# Nanobody changes against a DUF86 domain-containing protein

The target was the DUF86 domain-containing protein of Desulfuribacillus alkaliarsenatis.

Target sequence: MLTKKIADLQKNILLLEQIKAEISIDNLHEDEVKYWAIERGLQLSVEIVIDIANILISANDWETPDTYRETLLKLGEKEIVPKAFAEKISGMAHFRNILVHDYLEMDENILKEVLTVGIADIVKYIDYVNRYLKS

Starting nanobody, numbered sequentially along the chain: QVQLQESGGGLVQAGGSLRLSCAASGSISRVYLMGWYRQAPGKEREFVAGIFNNGNTNYADSVKGRFTISRDNDTVYLQMNSLKPEDTAVYYCAAYAFVKEDPEPAEMYWGQGTQVTVSS

All structures and effects on binding were predicted by computer rather than measured.

## Contacts across the three CDR loops

Step 1 made the change F52M in the binder's CDR2, where F52 rested against target Q10 and L14. The modelled interaction got weaker than that of the starting design, which remained the incumbent. The variant could not be placed reliably on the target; a flexible methionine may have been a poor substitute for a flat, rigid ring.

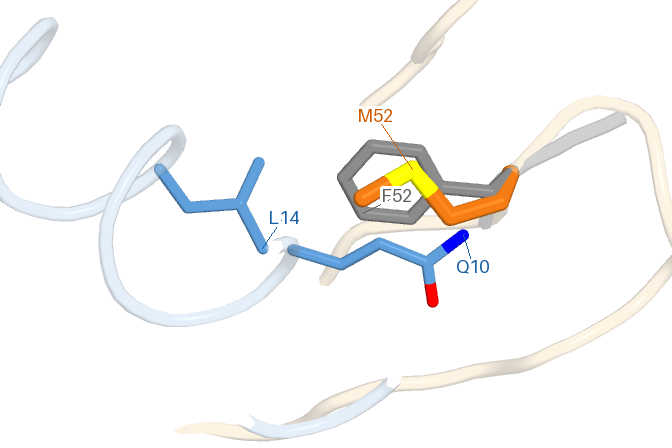
F52M laid onto the earlier design's pose, with the old side chain in gray, the new one in orange and target Q10 and L14 in blue. Dashes in these pictures mark polar contacts in a single prediction; the text counts only contacts that most of the models share.

Step 2 tried M108N in CDR3, replacing a methionine that lay against target E17. Predicted affinity fell, and the change was dropped. No dependable structure emerged, but the shorter, polar asparagine may have covered the carbon stretch of that glutamate less well.

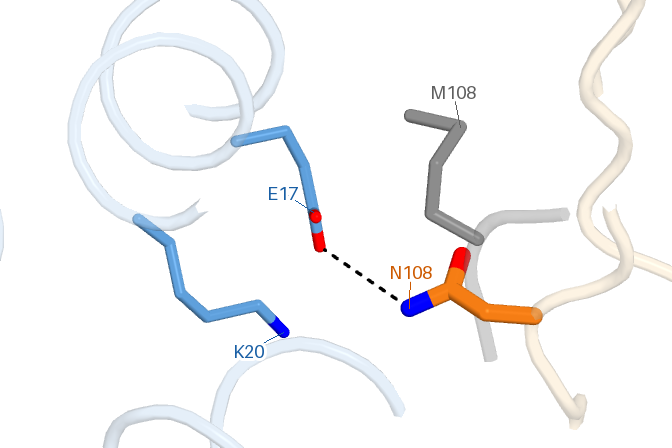
M108N beside target E17 and K20.

Step 3 combined R30E and Y32N in CDR1 with F52I and N54D in CDR2. Binder R30 formed a salt bridge with target D127, despite the nearby positive charges of target K124 and R131. Binder Y32 touched target V123 and hydrogen-bonded to D127, binder F52 covered target Q10 and L14, and binder N54 hydrogen-bonded to target Q10 while touching N130. This variant was predicted to bind more weakly than the incumbent. Its position was uncertain, and although new acidic groups near target D127 could have been repelled, no single change could be blamed.

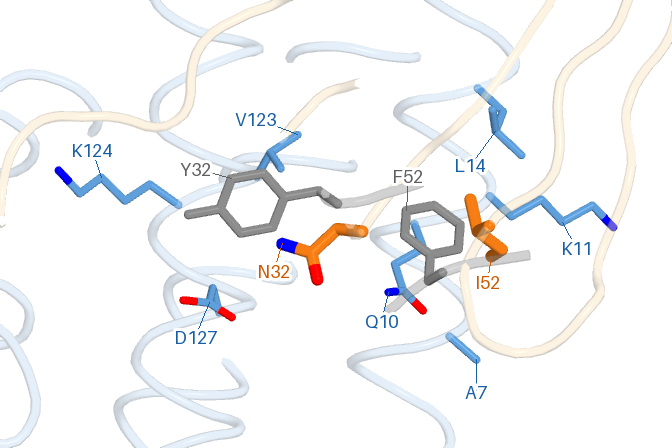
Y32N and F52I with target A7, Q10, K11, L14, V123, K124 and D127.

Step 4 altered CDR3 with Y96L, F98Y, V99T and E101D. Binder Y96 lay among target E17, I119, A120 and V123, and binder F98 met target V123 and K124; the other two residues had no lasting contact. The modelled interaction weakened, so the incumbent stayed. With no clear binding geometry, the effects could not be separated.

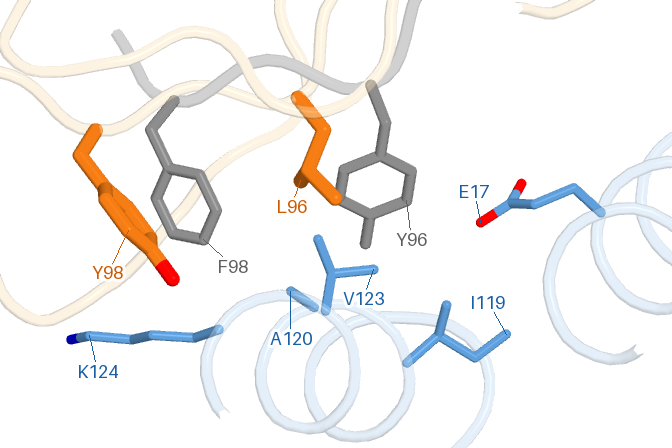
Y96L and F98Y near target E17, I119, A120, V123 and K124.

Step 5 introduced N58K in CDR2, where the asparagine touched target K11 and L14. Predicted affinity dropped below the incumbent's. The new contacts were unresolved, though repulsion between the added lysine and target K11 was a plausible cause.

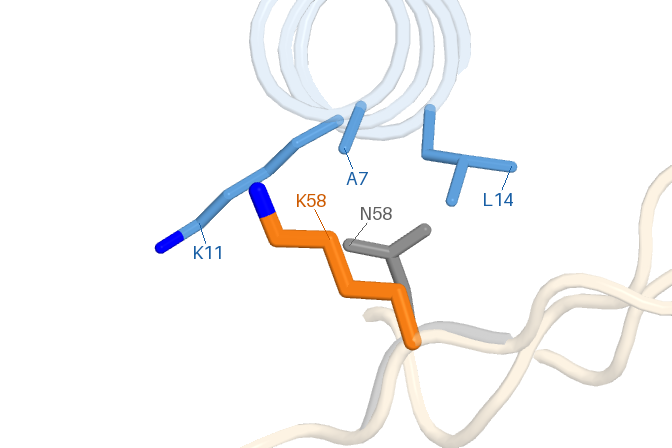
N58K overlaid on the earlier pose, with target A7, K11 and L14.

Step 6 joined F52H and N54S to Y96I and F98Y. The original CDR2 pair contacted target Q10, L14 and N130, while the CDR3 pair covered target E17, I119, A120, V123 and K124. Weaker binding was predicted, and the set was discarded. Reduced nonpolar surface may have contributed, but there was no trustworthy complex in which to check.

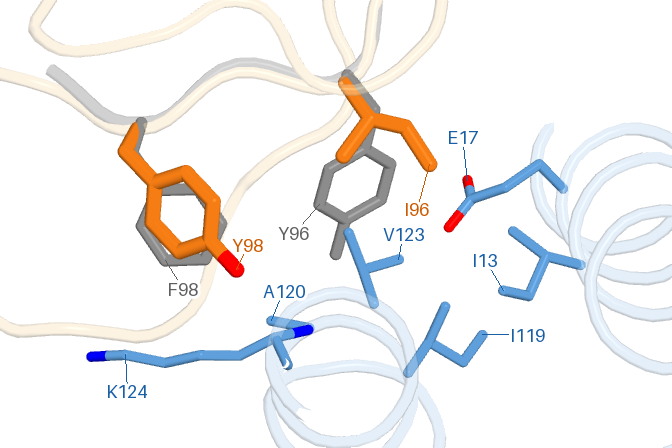
Y96I and F98Y superimposed on the earlier pose, among target I13, E17, I119, A120, V123 and K124.

Step 7 made R30P alone, replacing the CDR1 arginine paired with target D127. The modelled interaction was weaker than the incumbent's, and the binder's placement was unclear. Proline cannot form that salt bridge and also restricts the backbone, either of which could have mattered.

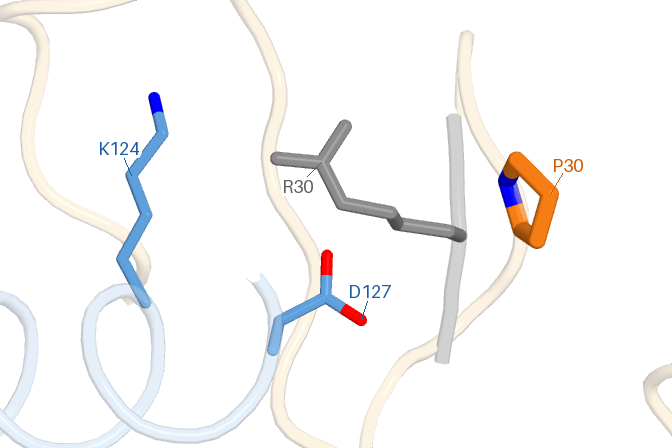
R30P with target K124 and D127.

## The surface around target L14 and V123

Step 8 returned to the CDR2 asparagine beside target K11 and L14, this time with N58F. Predicted affinity rose sharply, and the variant became the incumbent. Binder F58 kept both contacts and reached target A7 and Q10, while binder N56 stopped packing against Q10 but kept its hydrogen bond to it. A broad, uncharged ring probably suited this helix face, where alanine, leucine and the carbon chains of glutamine and lysine offered nonpolar surface, and it avoided the like charge that N58K had brought.

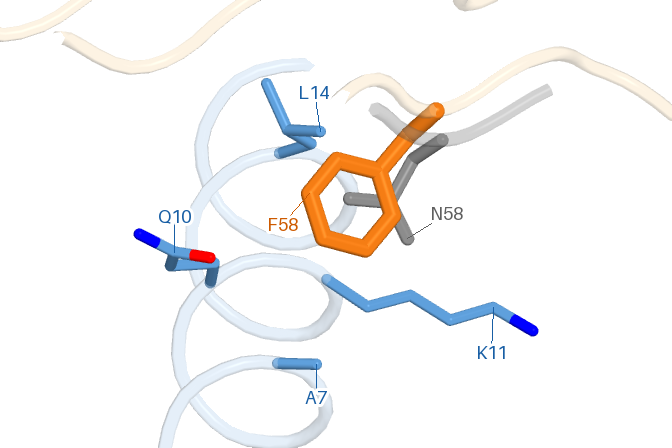
N58F alongside target A7, Q10, K11 and L14.

Step 9, on the F58 background, used F52Y to add a hydroxyl to the ring facing target Q10 and L14. The modelled interaction became much weaker, and the change was not kept. No reliable arrangement was found; the hydroxyl may have been crowded, or buried without a hydrogen-bond partner.

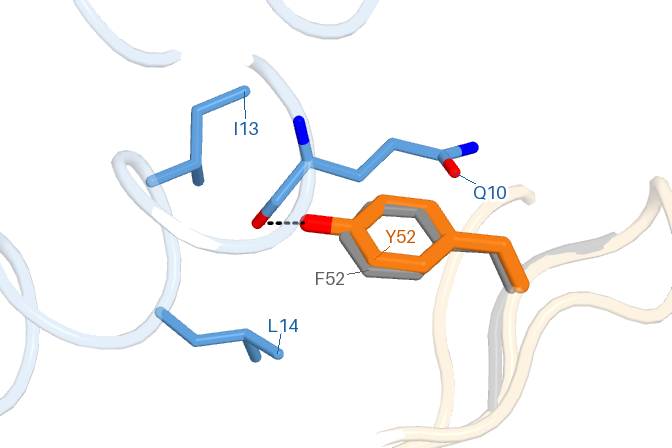
F52Y with target Q10, I13 and L14.

Step 10 tested Y32R in CDR1, where the incumbent's tyrosine leaned on target V123. Predicted affinity fell steeply, leaving the incumbent in place. The contacts could not be read, but arginine may have covered the valine poorly while bringing positive charge close to target K124.

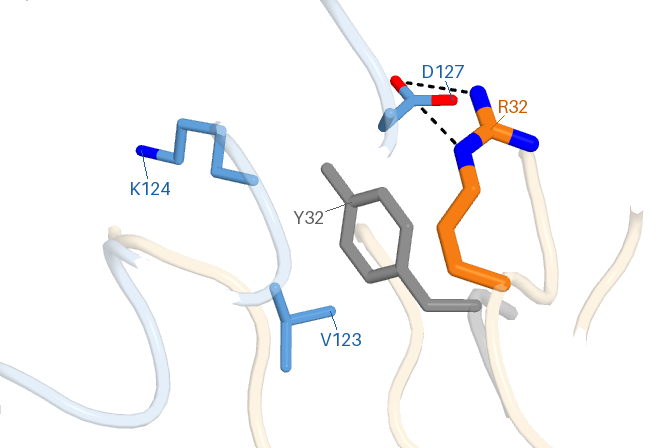
Y32R near target V123, K124 and D127.

Step 11 brought together R30Y, N54Y, N56R and Y96W. Binder R30 paired with target D127, both asparagines hydrogen-bonded to target Q10, and binder Y96 touched target E17, A120 and V123. The variant was predicted to bind far more weakly than the incumbent and had no well-defined position. Lost polar contacts and added bulk were both possible causes.

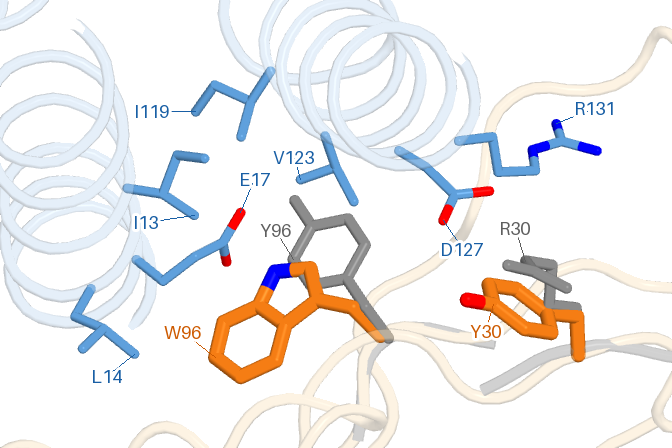
Y96W and R30Y laid onto the earlier pose, with target I13, L14, E17, I119, V123, D127 and R131.

Step 12 changed aromatic residues in all three loops through Y32F, F52L, Y96A and F98W. On the target, the first had touched V123, the second Q10 and L14, the third E17, A120 and V123, and the fourth K124. A large fall in predicted affinity followed, and the incumbent held. Removing the rings at binder positions 52 and 96 may have left gaps, though the structure was too uncertain to show this.

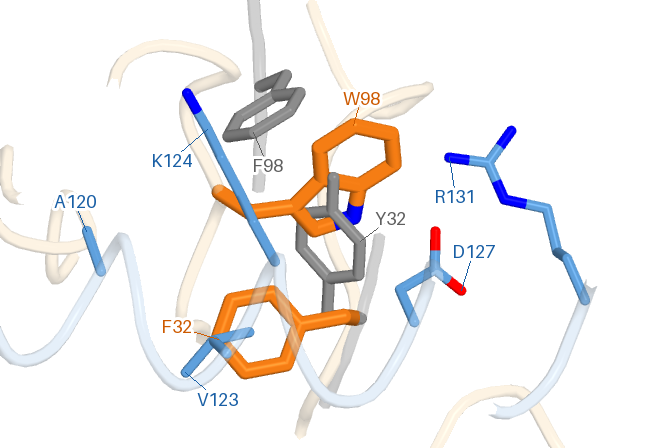
F98W and Y32F overlaid on the earlier pose, beside target A120, V123, K124, D127 and R131.

Step 13 made F52W, enlarging the CDR2 ring that sat against target Q10 and L14. The modelled interaction got much stronger, giving a new incumbent with W52 and F58. Binder W52 contacted target Q10, I13, V123 and I126. Binder R30 also gained packing against target D127, as did binder N54 against target N130, while binder E104 lost a backbone hydrogen bond to target K124. The large, mostly nonpolar indole probably helped by bridging the target helices that carried I13 and V123, a span the smaller residues tried here may have been unable to fill.

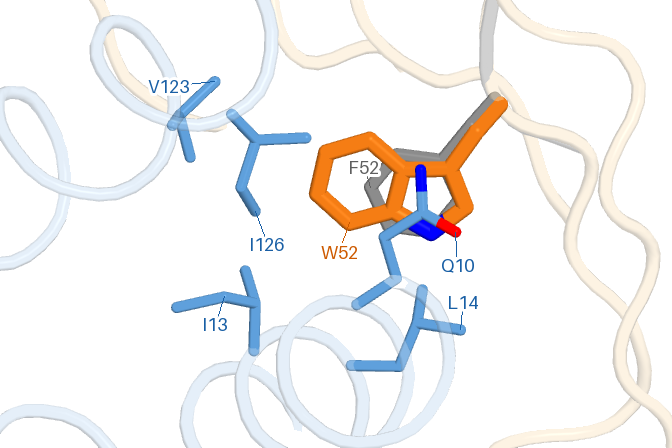
F52W among target Q10, I13, L14, V123 and I126.

Step 14 combined W52Y, N53K and N56Q in CDR2 with P105I in CDR3. The tryptophan touched target Q10, I13, V123 and I126, binder N53 and N56 hydrogen-bonded to target D127 and Q10 respectively, and the proline met target V117. Much weaker binding was predicted, and none of the changes was retained. The complex was poorly defined. Tyrosine at binder position 52 was a suspect, given step 9, but the other changes could also have contributed.

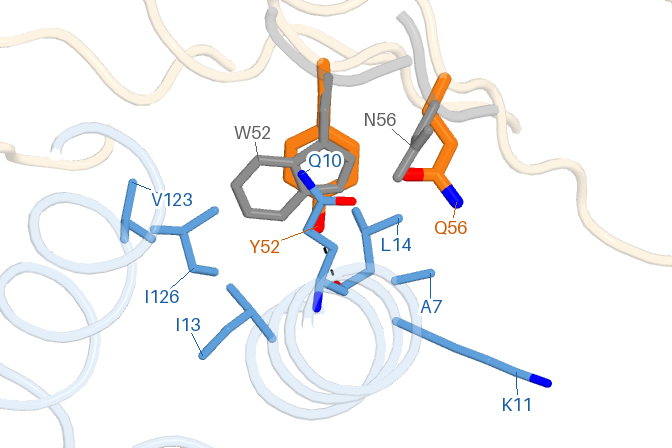
W52Y and N56Q with target A7, Q10, K11, I13, L14, V123 and I126.

## CDR3 and the helix carrying target K124

Step 15 tested Y96L alone. The binder's tyrosine lay against target E17, I119, A120 and V123 and hydrogen-bonded to the backbone of A120. Predicted affinity fell far below the incumbent's. The leucine touched only target V123, and binder W52 lost contact with target I126. In this setting, leucine apparently could not replace the tyrosine's reach and hydroxyl.

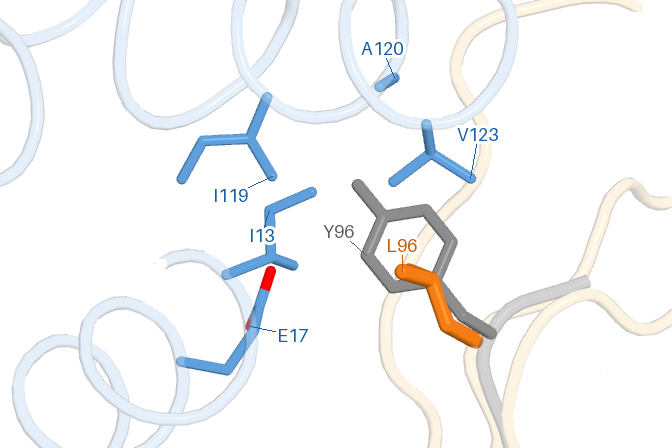
Y96L beside target I13, E17, I119, A120 and V123.

Step 16 applied L33A in CDR1 with Y96L, F98S and V99R in CDR3. Binder L33 touched target L14, binder Y96 held the contacts just described, binder F98 met target K124, and binder V99 had no consistent partner. The variant was predicted to bind more tightly and became the incumbent, carrying all four changes forward.

Binder L96 now touched target E17 and V123, whereas binder A33, S98 and R99 made no persistent contact. Elsewhere, binder Y32 gained contact with target K124, framework F47 reached target L15, and binder W52 hydrogen-bonded to the backbone of target Q10. Trimming several bulky side chains together may have let the binder settle differently, which would explain why leucine was tolerated here but not in steps 4 and 15. No one change could be credited.

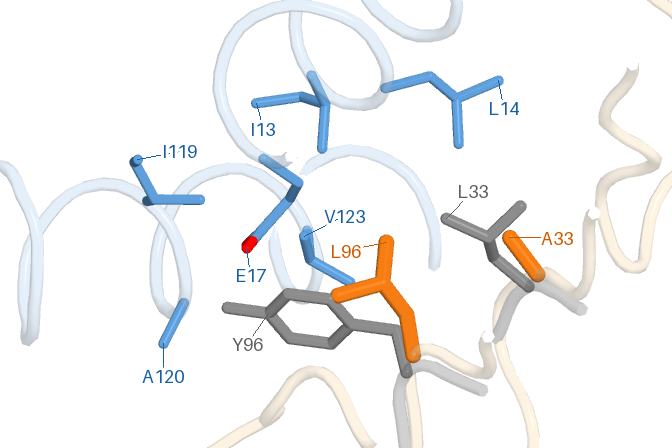
Y96L and L33A with target I13, L14, E17, I119, A120 and V123.

Step 17 made E104D in CDR3, at a residue that in this incumbent again formed a backbone hydrogen bond with target K124. The modelled interaction weakened greatly, so E104 stayed. The variant could not be positioned with confidence, and a backbone contact did not explain such sensitivity to a shorter side chain of the same charge.

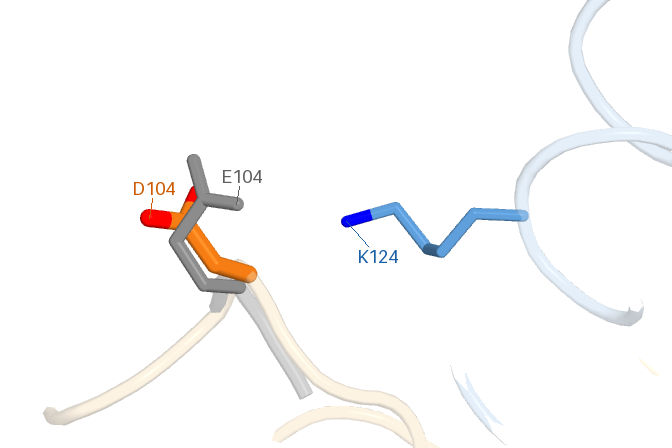
E104D superimposed on the earlier pose, next to target K124.

## The whole interface

The best design was the one from step 16, carrying L33A, F52W, N58F, Y96L, F98S and V99R. It was predicted to bind far more tightly than the starting nanobody, and its interface was modelled with confidence.

Final sequence: QVQLQESGGGLVQAGGSLRLSCAASGSISRVYAMGWYRQAPGKEREFVAGIWNNGNTFYADSVKGRFTISRDNDTVYLQMNSLKPEDTAVYYCAALASRKEDPEPAEMYWGQGTQVTVSS

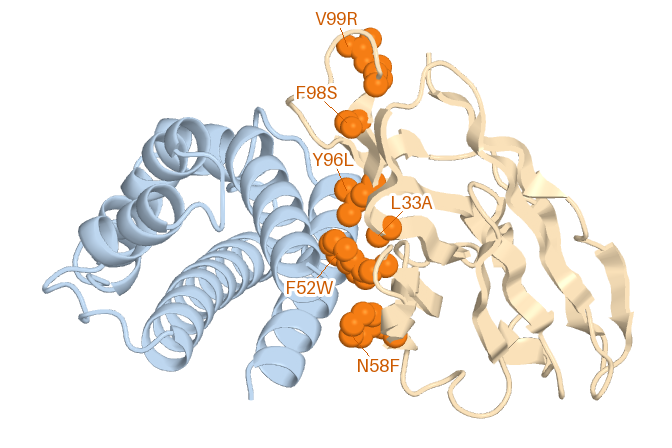
The whole final complex, with the target in pale blue, the binder in pale orange and the side chains that differ from the start as orange spheres.

The predictions most clearly favored large aromatic side chains in CDR2. Phenylalanine at binder position 58 covered target A7, Q10, K11 and L14, and tryptophan at binder position 52 ultimately spanned target Q10, I13, L14, V123 and I126. Each greatly raised predicted affinity as a single change.

Around them, the predictions favored keeping binder R30 for its salt bridge to target D127, binder Y32 against target V123, binder M108 against target E17, and glutamate at binder position 104. Binder N53 supplied a hydrogen bond to target D127, as binder N54 and N56 did to target Q10, though these were changed only in groups. Framework Y37, E44, R45, F47 and W110 also met the target but were never varied. Binder position 96 depended on context: tyrosine was preferred to leucine unless positions 33, 98 and 99 changed with it as in step 16.

The predictions argued against smaller side chains or tyrosine at binder position 52, and against positive residues at 58 and 32, both near target lysines. They also disfavored proline at binder position 30, asparagine at 108 and even the conservative aspartate at 104.